# Antibody Fv mutations against a DUF4926 domain-containing protein

The target is a DUF4926 domain-containing protein from an unclassified Annadreamyvirus.

Target sequence: MGDEMTEVDVLFPYQIDVEDYVEFTDTKGEKHSGVVLDIEDLGDVFLITLSDDEEGDADTYEMSANEGASLLMYSSVAV

Starting Fv, numbered sequentially along each chain: VH: EVKLLESGPGLVQPSQTLSLTCTVSGFSSKLSGISWVRQPPGKGLEWIAAIWYKDKTRYNSALKSRLSINRDTSKSQVFLKMNSLQTEDTAIYFCTRNNPFGGFDYWGPGTMVTVSS VL: DIQMTQSPPSLSASLGDKVTITCQASQDVRIRLAWYQQKPGKAPRQLIRYVTDLSLGTPSRFSGSGSGRDFSFSISNVASEDIASYYCLQRGSGYTFGAGTKLEIK

Computed backbone of the complex, before any changes:
């Protein structure tokens, strides 16, 4: 309905940085989204720590170095 | 309401250590980071340091050897320390919020630091 | 480290003019580029993020374009309230501001 999120870029893991809001499919084929809190480069895979709320746990997912992540943006009114 | 406020010593002497405090409110420090940006009189903006979730830090590479950023989340404060001050470190020092959707969206009013012998 | 080359360092415009400021990055920053306005004696204010997206409260006469290494920022219908310095900021690798552009109104 009123989804204000839009994709502004598609990034390989080495192009993802802290502060990005991303969506990607992990190495188990599951889709995740959130604010990137940490990134660890393991070569063939990257460990991406995400969270999408202020109080929940952050979770770490494995992303293939060859996978693409959507860089997403909300409107400036909704954060 | 998002607020950031810098405090610092004003006047310091060369070779001393600068200690600045940014007091923040109105947002969660989990998803947003805090940066320090400085501006020498009549000159442009220069990013100097940032701190994020679980105290992940980054520093301007040219200043890194002299910088330390840390925080006390219980007091909603972020601290910047800069060693071995020189006169060219004279600047207005701003703290600003690193927005997860790009860039520095809220800024403090800045605090002037003068390094003078 | 990524360097940002911003041009021009200053410009003078009449009310109602269109002005354009450019930034060139030394390396590809894709779309991780923002534009800031700073009025004399004030903290900077974010105008645009991700090259083209207007931040809250940014008038629609401000616009941005570009990608990769070459970026432009324009003000159409320049108003007296636009007297300020303008800075680009790259976030592709670390954070680097352009040197700034001072806009004066004649």
């Amino acid at each position: 309905m009123g989804d204000e999120m839009t994709e502004v870029d598609v990034l390989f893991p080495y192009q993802i940085d802290v502060e990005d809001y991303v969506e990607f499919t992990d190495t188990k084929g599951e889709k995740h989204s959130g604010v990137v809190l940490d990134i660890e480069d393991l070569g063939d895979v990257f460990l991406i720590t995400l969270s999408d709320d202020e109080e929940g746990d952050a979770d770490t997912y494995e992303m293939s170095a060859n996978e693409g992540a959507s860089l997403l943006m909300y409107s400036s009114v909704a954060v | 309401e998002v607020k950031l406020l810098e405090s610092g010593p004003g006047l310091v002497q060369p070779s001393q250590t600068l200690s600045l405090t940014c007091t923040v409110s109105g947002f969660s420090s989990k998803l947003s980071g805090i940066s320090w940006v400085r501006q020498p009189p009549g000159k442009g903006l220069e990013w100097i340091a940032a701190i994020w979730y679980k105290d992940k830090t980054r520093y301007n590479s040219a200043l890194k050897s002299r910088l330390s950023i840390n925080r006390d989340t219980s007091k909603s404060q972020v601290f910047l320390k800069m060693n071995s001050l020189q006169t060219e470190d004279t600047a207005i020092y701003f703290c600003t919020r690193n927005n997860p959707f790009g860039g520095f969206d809220y800024w403090g009013p800045g605090t002037m630091v003068t390094v003078s012998s | 480290d990524i360097q940002m080359t911003q041009s021009p360092p200053s410009l003078s415009a009449s009310l109602g003019d269109k002005v354009t400021i450019t930034c060139q990055a030394s390396q590809d920053v894709r779309i991780r580029l923002a534009w800031y306005q700073q009025k004399p004696g004030k903290a900077p204010r974010q105008l645009i993020r991700y090259v083209t997206d207007l931040s809250l409260g940014t008038p629609s006469r401000f616009s941005g374009s570009g990608s990769g290494r070459d970026f432009s920022f324009s003000i159409s219908n320049v108003a007296s309230e636009d007297i300020a310095s303008y800075y680009c900021l790259q976030r592709g690798s670390g954070y680097t501001f352009g040197a700034g552009t001072k806009l004066e109104i004649k």

All structures and binding outcomes here are computed predictions, not measurements.

## Round 1: VL D53N

VL Asp53, in CDR-L2, rests against target Met73. What does D53N do to complex formation?

Result: Complex formation is predicted to be favoured, and the variant becomes the parent sequence. VL Asn53 keeps the contact and adds a hydrogen bond to the backbone of target Tyr74, although VH Trp52 loses hold of target Glu19. An amide can donate a hydrogen bond where a carboxylate cannot, and shedding a negative charge probably suits this acidic target.

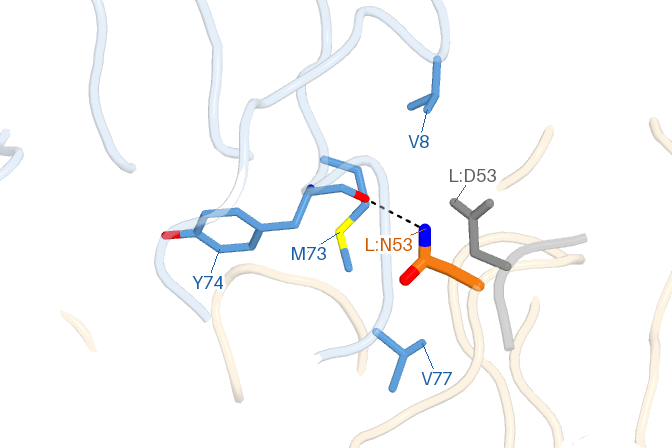
VL D53N, with the old side chain in gray, the new one in orange, and target Val8, Met73, Tyr74 and Val77 in blue. In every panel, a dashed line is a polar contact in that particular model; only those that persist from model to model count as bonds in the text.

## Round 2: VL R32K

VL Arg32, in CDR-L1, forms a salt bridge with target Asp20 and a hydrogen bond to the backbone of target Gln15. Is binding up, down or flat after R32K?

Result: Up, in the prediction, so the mutation is kept. Lysine preserves both interactions and also lies against target Leu11 and Leu71, while the VL Gly94 backbone gains a hydrogen bond to target Asp17. The slimmer side chain may fit better while supplying the same charge.

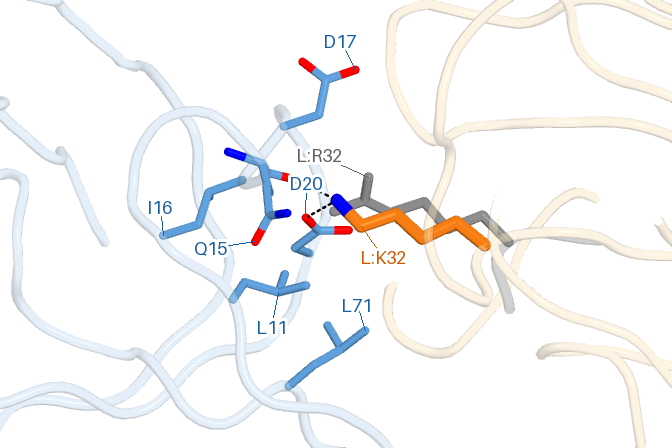
VL R32K among target Leu11, Gln15, Asp20 and Leu71.

## Round 3: VL R91A

VL Arg91, in CDR-L3, makes a salt bridge with target Glu19. Is the R91A variant a poorer binder than the parent sequence?

Result: Yes, it is predicted to be poorer, and it is dropped. Alanine makes no lasting contact with the target, and the Fv shifts position. The cost may come from removing so much side-chain bulk and polarity, and need not reflect the salt bridge alone.

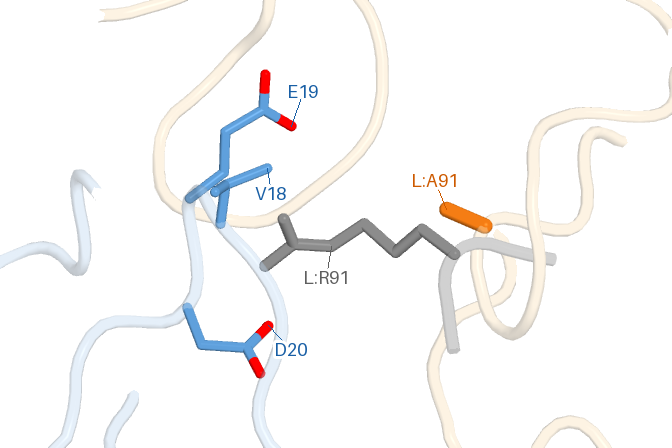
VL R91A beside target Val18, Glu19 and Asp20.

## Round 4: VH K30R

VH Lys30, in CDR-H1, hydrogen-bonds to the backbone of a target loop at Glu54, Glu55 and Gly56. Following K30R, how does binding compare with that of the parent sequence?

Result: Predicted binding is comparable, so lysine stays. Arginine lies along the same three residues without those hydrogen bonds. Its broader contact and retained positive charge may make up for them on this acidic loop.

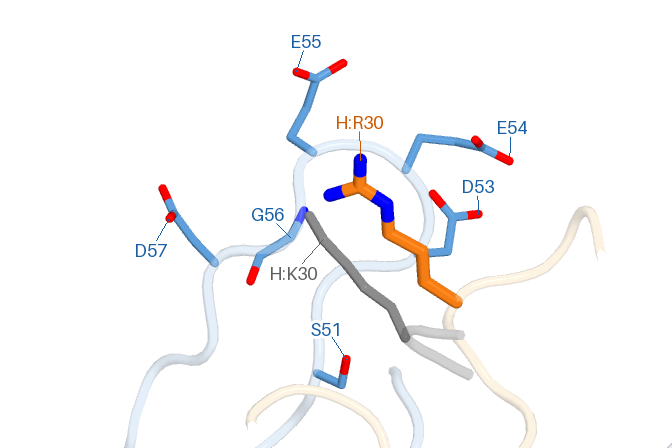
VH K30R with target Ser51 and the stretch from Asp53 to Asp57.

## Round 5: VH R97V

VH Arg97, in CDR-H3, only grazes Ala78 and Val79 at the end of the target chain. How does R97V affect complex formation?

Result: It is predicted to leave complex formation unaffected, and it is not adopted. Valine has no persistent contact with the target, but the arginine probably offers little to lose.

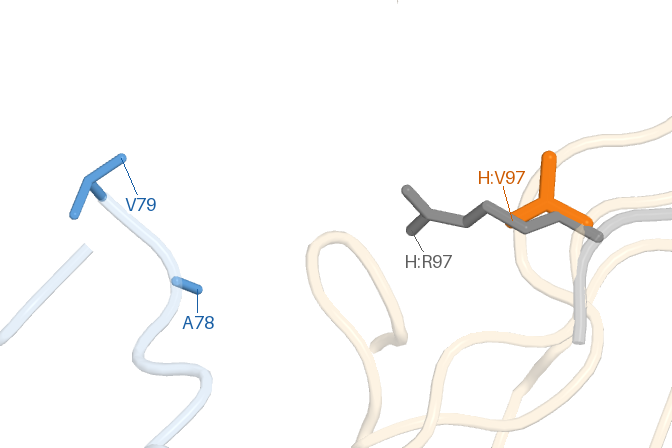
VH R97V near target Ala78 and Val79.

## Round 6: VL R91H

The parent sequence still pairs VL Arg91 with target Glu19. Does binding go up, go down or stay flat with R91H?

Result: Flat, as modelled, and arginine remains. Histidine forms no stable target contact, so the salt bridge appears dispensable. Since alanine fares worse, a sizeable or polar residue may help support CDR-L3. New hydrogen bonds from VH Lys30 to target Ser51 and the Asp53 backbone could also compensate.

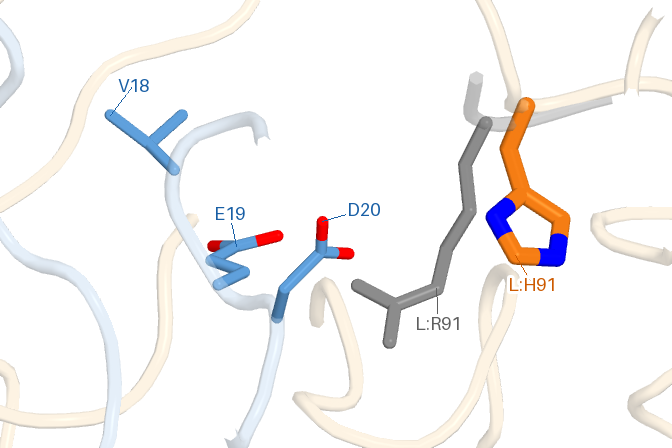
VL R91H beside target Val18, Glu19 and Asp20.

## Round 7: VL G92E

VL Gly92, in CDR-L3, brushes target Gln15 and Asp17. Does G92E make a poorer binder than the parent sequence?

Result: Yes, a far poorer one by prediction, and glycine is retained. The glutamate finds no steady partner, the Fv moves, and contacts such as VH Leu31 with target Val35 disappear. Repulsion from the acidic patch around target Asp17 is a plausible cause, though the loop may also need glycine's small size or flexibility.

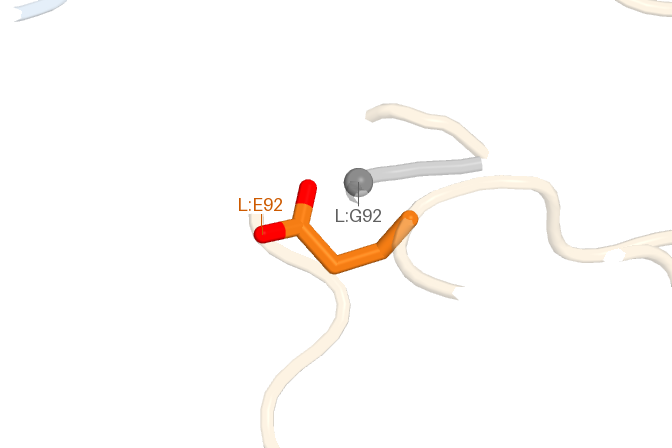
VL G92E, with no target residue near enough to be drawn.

## Round 8: VH R58N

VH Arg58, in CDR-H2, forms a salt bridge with target Asp17. How does the R58N variant compare with the parent sequence?

Result: It is predicted to bind worse and is set aside. Asparagine does not engage the target, and the binder settles in a different position. The shorter, neutral side chain probably cannot replace a charge pair that helps anchor VH.

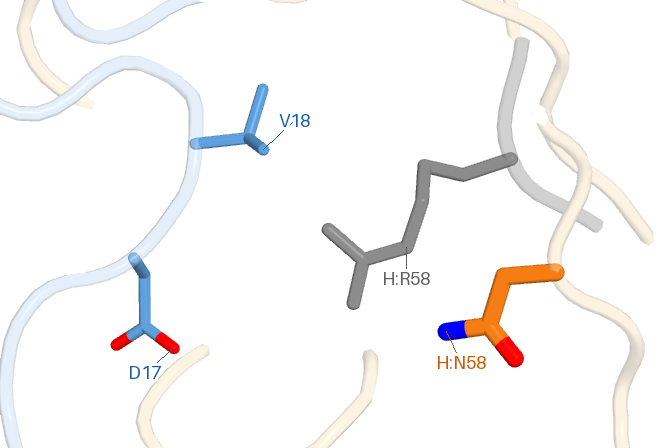
VH R58N with target Asp17 and Val18.

## Round 9: VL G94W

VL Gly94, in CDR-L3, hydrogen-bonds through its backbone to target Asp17. What is the effect of G94W on complex formation?

Result: Essentially none is predicted, and the parent sequence stands. Tryptophan merely skims target Asp17, while VH Lys30 and Leu31 gain contacts around target Ser51, Asp53 and Glu54. The position seems to have room for a large ring without offering it a useful surface.

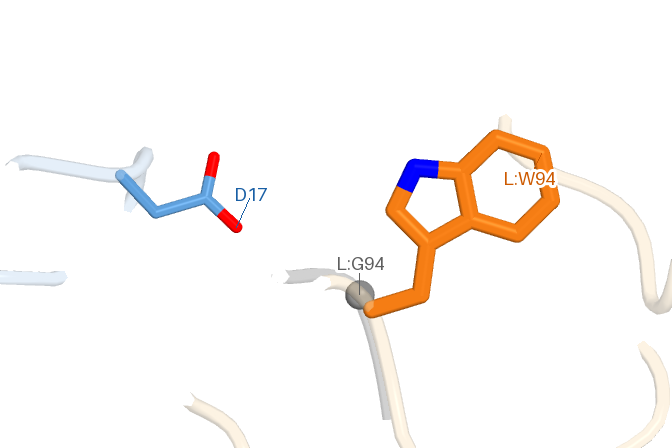
VL G94W next to target Asp17.

## Round 10: VH R97Y

VH Arg97 still makes only glancing contact with target Ala78 and Val79. Up, down or flat: where does binding go after R97Y?

Result: Predicted binding is flat, and the mutation is not kept. Like valine, tyrosine gains no hold on the target, suggesting that this side chain contributes little. The salt bridge from VL Arg91 to target Glu19 also disappears, again without evident cost.

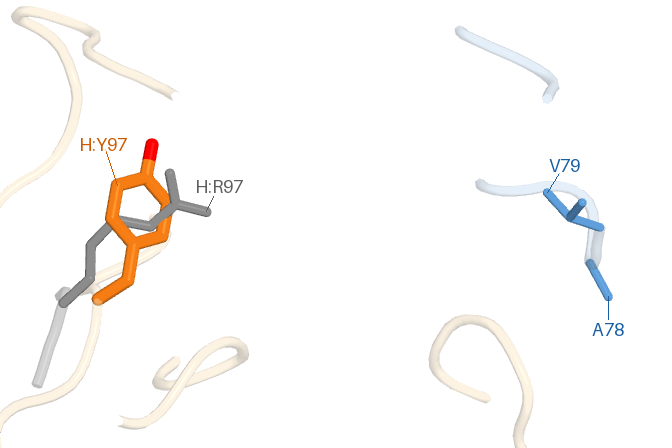
VH R97Y near target Ala78 and Val79.

## Round 11: VH N99S

VH Asn99, in CDR-H3, uses its backbone to hydrogen-bond to target Glu19. Is the N99S variant a poorer binder than the parent sequence?

Result: No, it is predicted to be a better binder, and it becomes the new parent sequence. Serine itself hardly meets target Glu19. The Fv shifts, giving up some contacts, while VH Lys30 reaches target Leu37 and hydrogen-bonds to target Ser51 and the Asp53 backbone. A smaller residue may let the loops seat better, but those hydrogen bonds also appear in neutral rounds, so the contacts do not fully explain the gain.

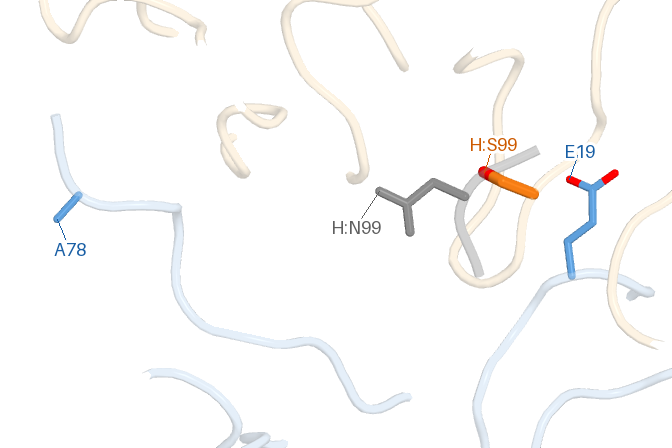
VH N99S with target Glu19 and Ala78.

## Round 12: VL L56W

VL Leu56, in CDR-L2, sits against target Val77. After L56W, how does the binder compare with the parent sequence?

Result: It is expected to bind comparably, and leucine stays. Tryptophan loses the contact and establishes no other, which suggests that this hydrophobic touch on the target's tail matters little.

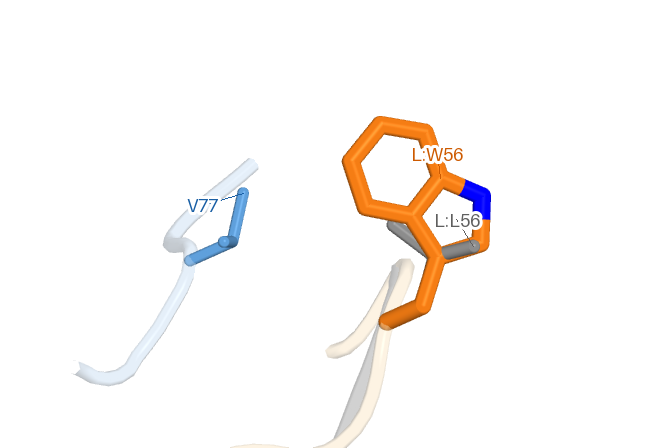
VL L56W near target Val77.

## Round 13: VL Y95F

VL Tyr95, in CDR-L3, hydrogen-bonds to target Glu19. What does Y95F mean for complex formation?

Result: Complex formation is predicted to be disfavoured, so tyrosine is retained. Phenylalanine makes no sustained target contact, and VH Lys30 loses its links to target Leu37, Ser51 and Asp53. Because the mutation removes only a hydroxyl, that group's bond to the target carboxylate probably helps hold the Fv in place.

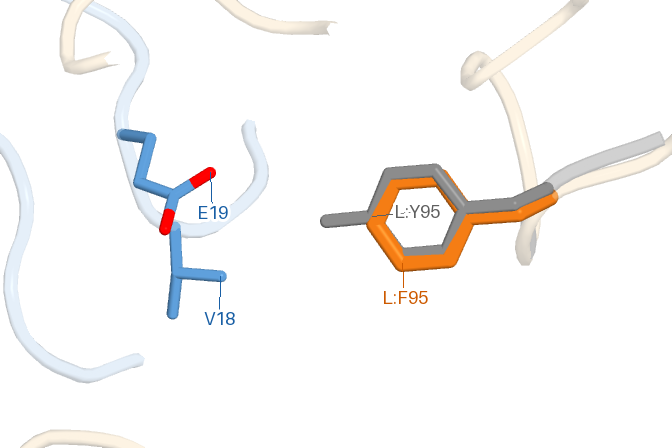
VL Y95F beside target Val18 and Glu19.

## Round 14: VL Y50D

VL Tyr50, in CDR-L2, lies against target Leu71 and Met73 and hydrogen-bonds to target Asp20. Is binding up, down or flat after Y50D?

Result: Sharply down, in the prediction, and the mutation is discarded. The variant cannot be placed reliably on the target, so its contacts are unknown. Aspartate probably does double harm, removing a ring from a hydrophobic patch and bringing negative charge near target Asp20.

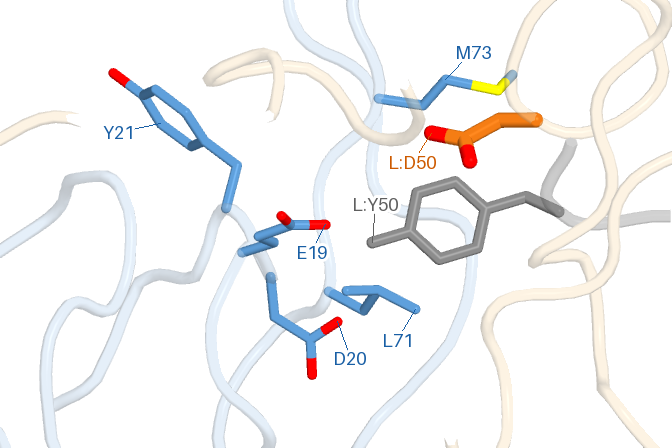
VL Y50D with target Asp20, Tyr21, Leu71 and Met73.

## Round 15: VL R30W

VL Arg30, in CDR-L1, forms a salt bridge with target Asp9 and touches target Leu11 and Gln15. Following R30W, how does binding compare with that of the parent sequence?

Result: Modelled binding is comparable, and arginine remains. Tryptophan rests on target Tyr14 and Gln15, while VL Asn53 loses its hydrogen bond to the backbone of target Tyr74. The new aromatic contact may offset this loss and that of the salt bridge.

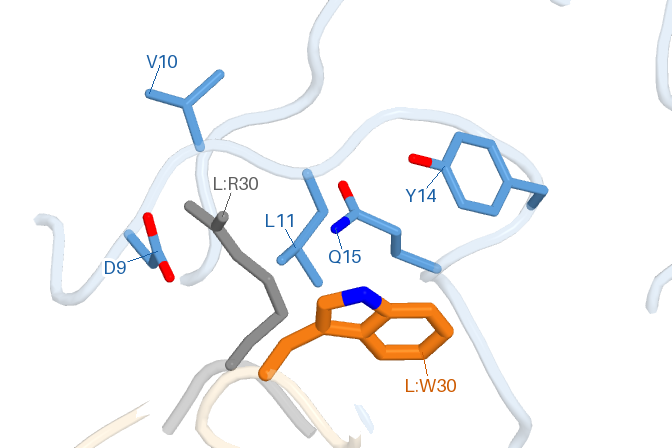
VL R30W among target Asp9, Leu11, Tyr14 and Gln15.

## VL D53N, VL R32K and VH N99S together

The best design carries these three mutations. It is predicted to bind far better than the starting Fv, and its interface is modelled with confidence.

Final Fv: VH: EVKLLESGPGLVQPSQTLSLTCTVSGFSSKLSGISWVRQPPGKGLEWIAAIWYKDKTRYNSALKSRLSINRDTSKSQVFLKMNSLQTEDTAIYFCTRNSPFGGFDYWGPGTMVTVSS VL: DIQMTQSPPSLSASLGDKVTITCQASQDVRIKLAWYQQKPGKAPRQLIRYVTNLSLGTPSRFSGSGSGRDFSFSISNVASEDIASYYCLQRGSGYTFGAGTKLEIK

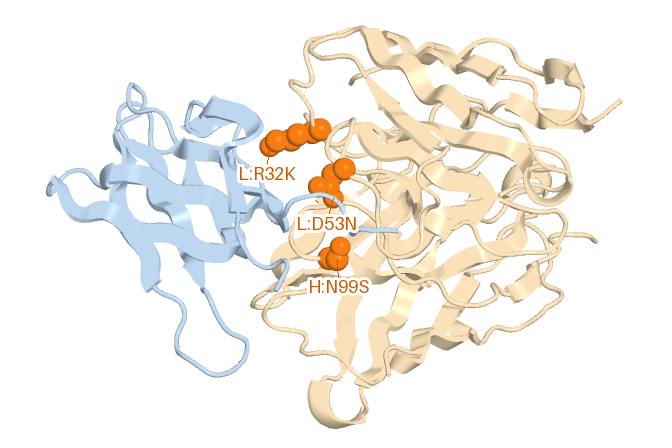
The whole final complex, with the target in pale blue, the binder in pale orange and the side chains that differ from the start as orange spheres.

What does this target want from a binder? The predictions favour positive charges and hydrogen-bond donors facing its acidic stretch from Asp17 to Asp20. The best-supported choices are arginine at VH 58 for target Asp17, a tyrosine hydroxyl at VL 95 for target Glu19, and lysine at VL 32 for target Asp20. Tyrosine at VL 50 appears especially important, linking target Asp20 to the hydrophobic patch at Leu71 and Met73. Neutral asparagine is preferred to aspartate at VL 53, and the smaller serine to asparagine at VH 99.

Other positions allow more choice. VH 30 takes lysine or arginine against the target's acidic loop, VL 91 takes arginine or histidine, and VL 30 takes arginine or tryptophan. VH 97, VL 56 and VL 94 tolerate the replacements tried without gaining from them.

The predictions weigh most heavily against acidic residues at VL 50 and VL 92. They also disfavour trimming VL 91 to alanine, replacing VH Arg58 with asparagine, and removing the hydroxyl of VL Tyr95.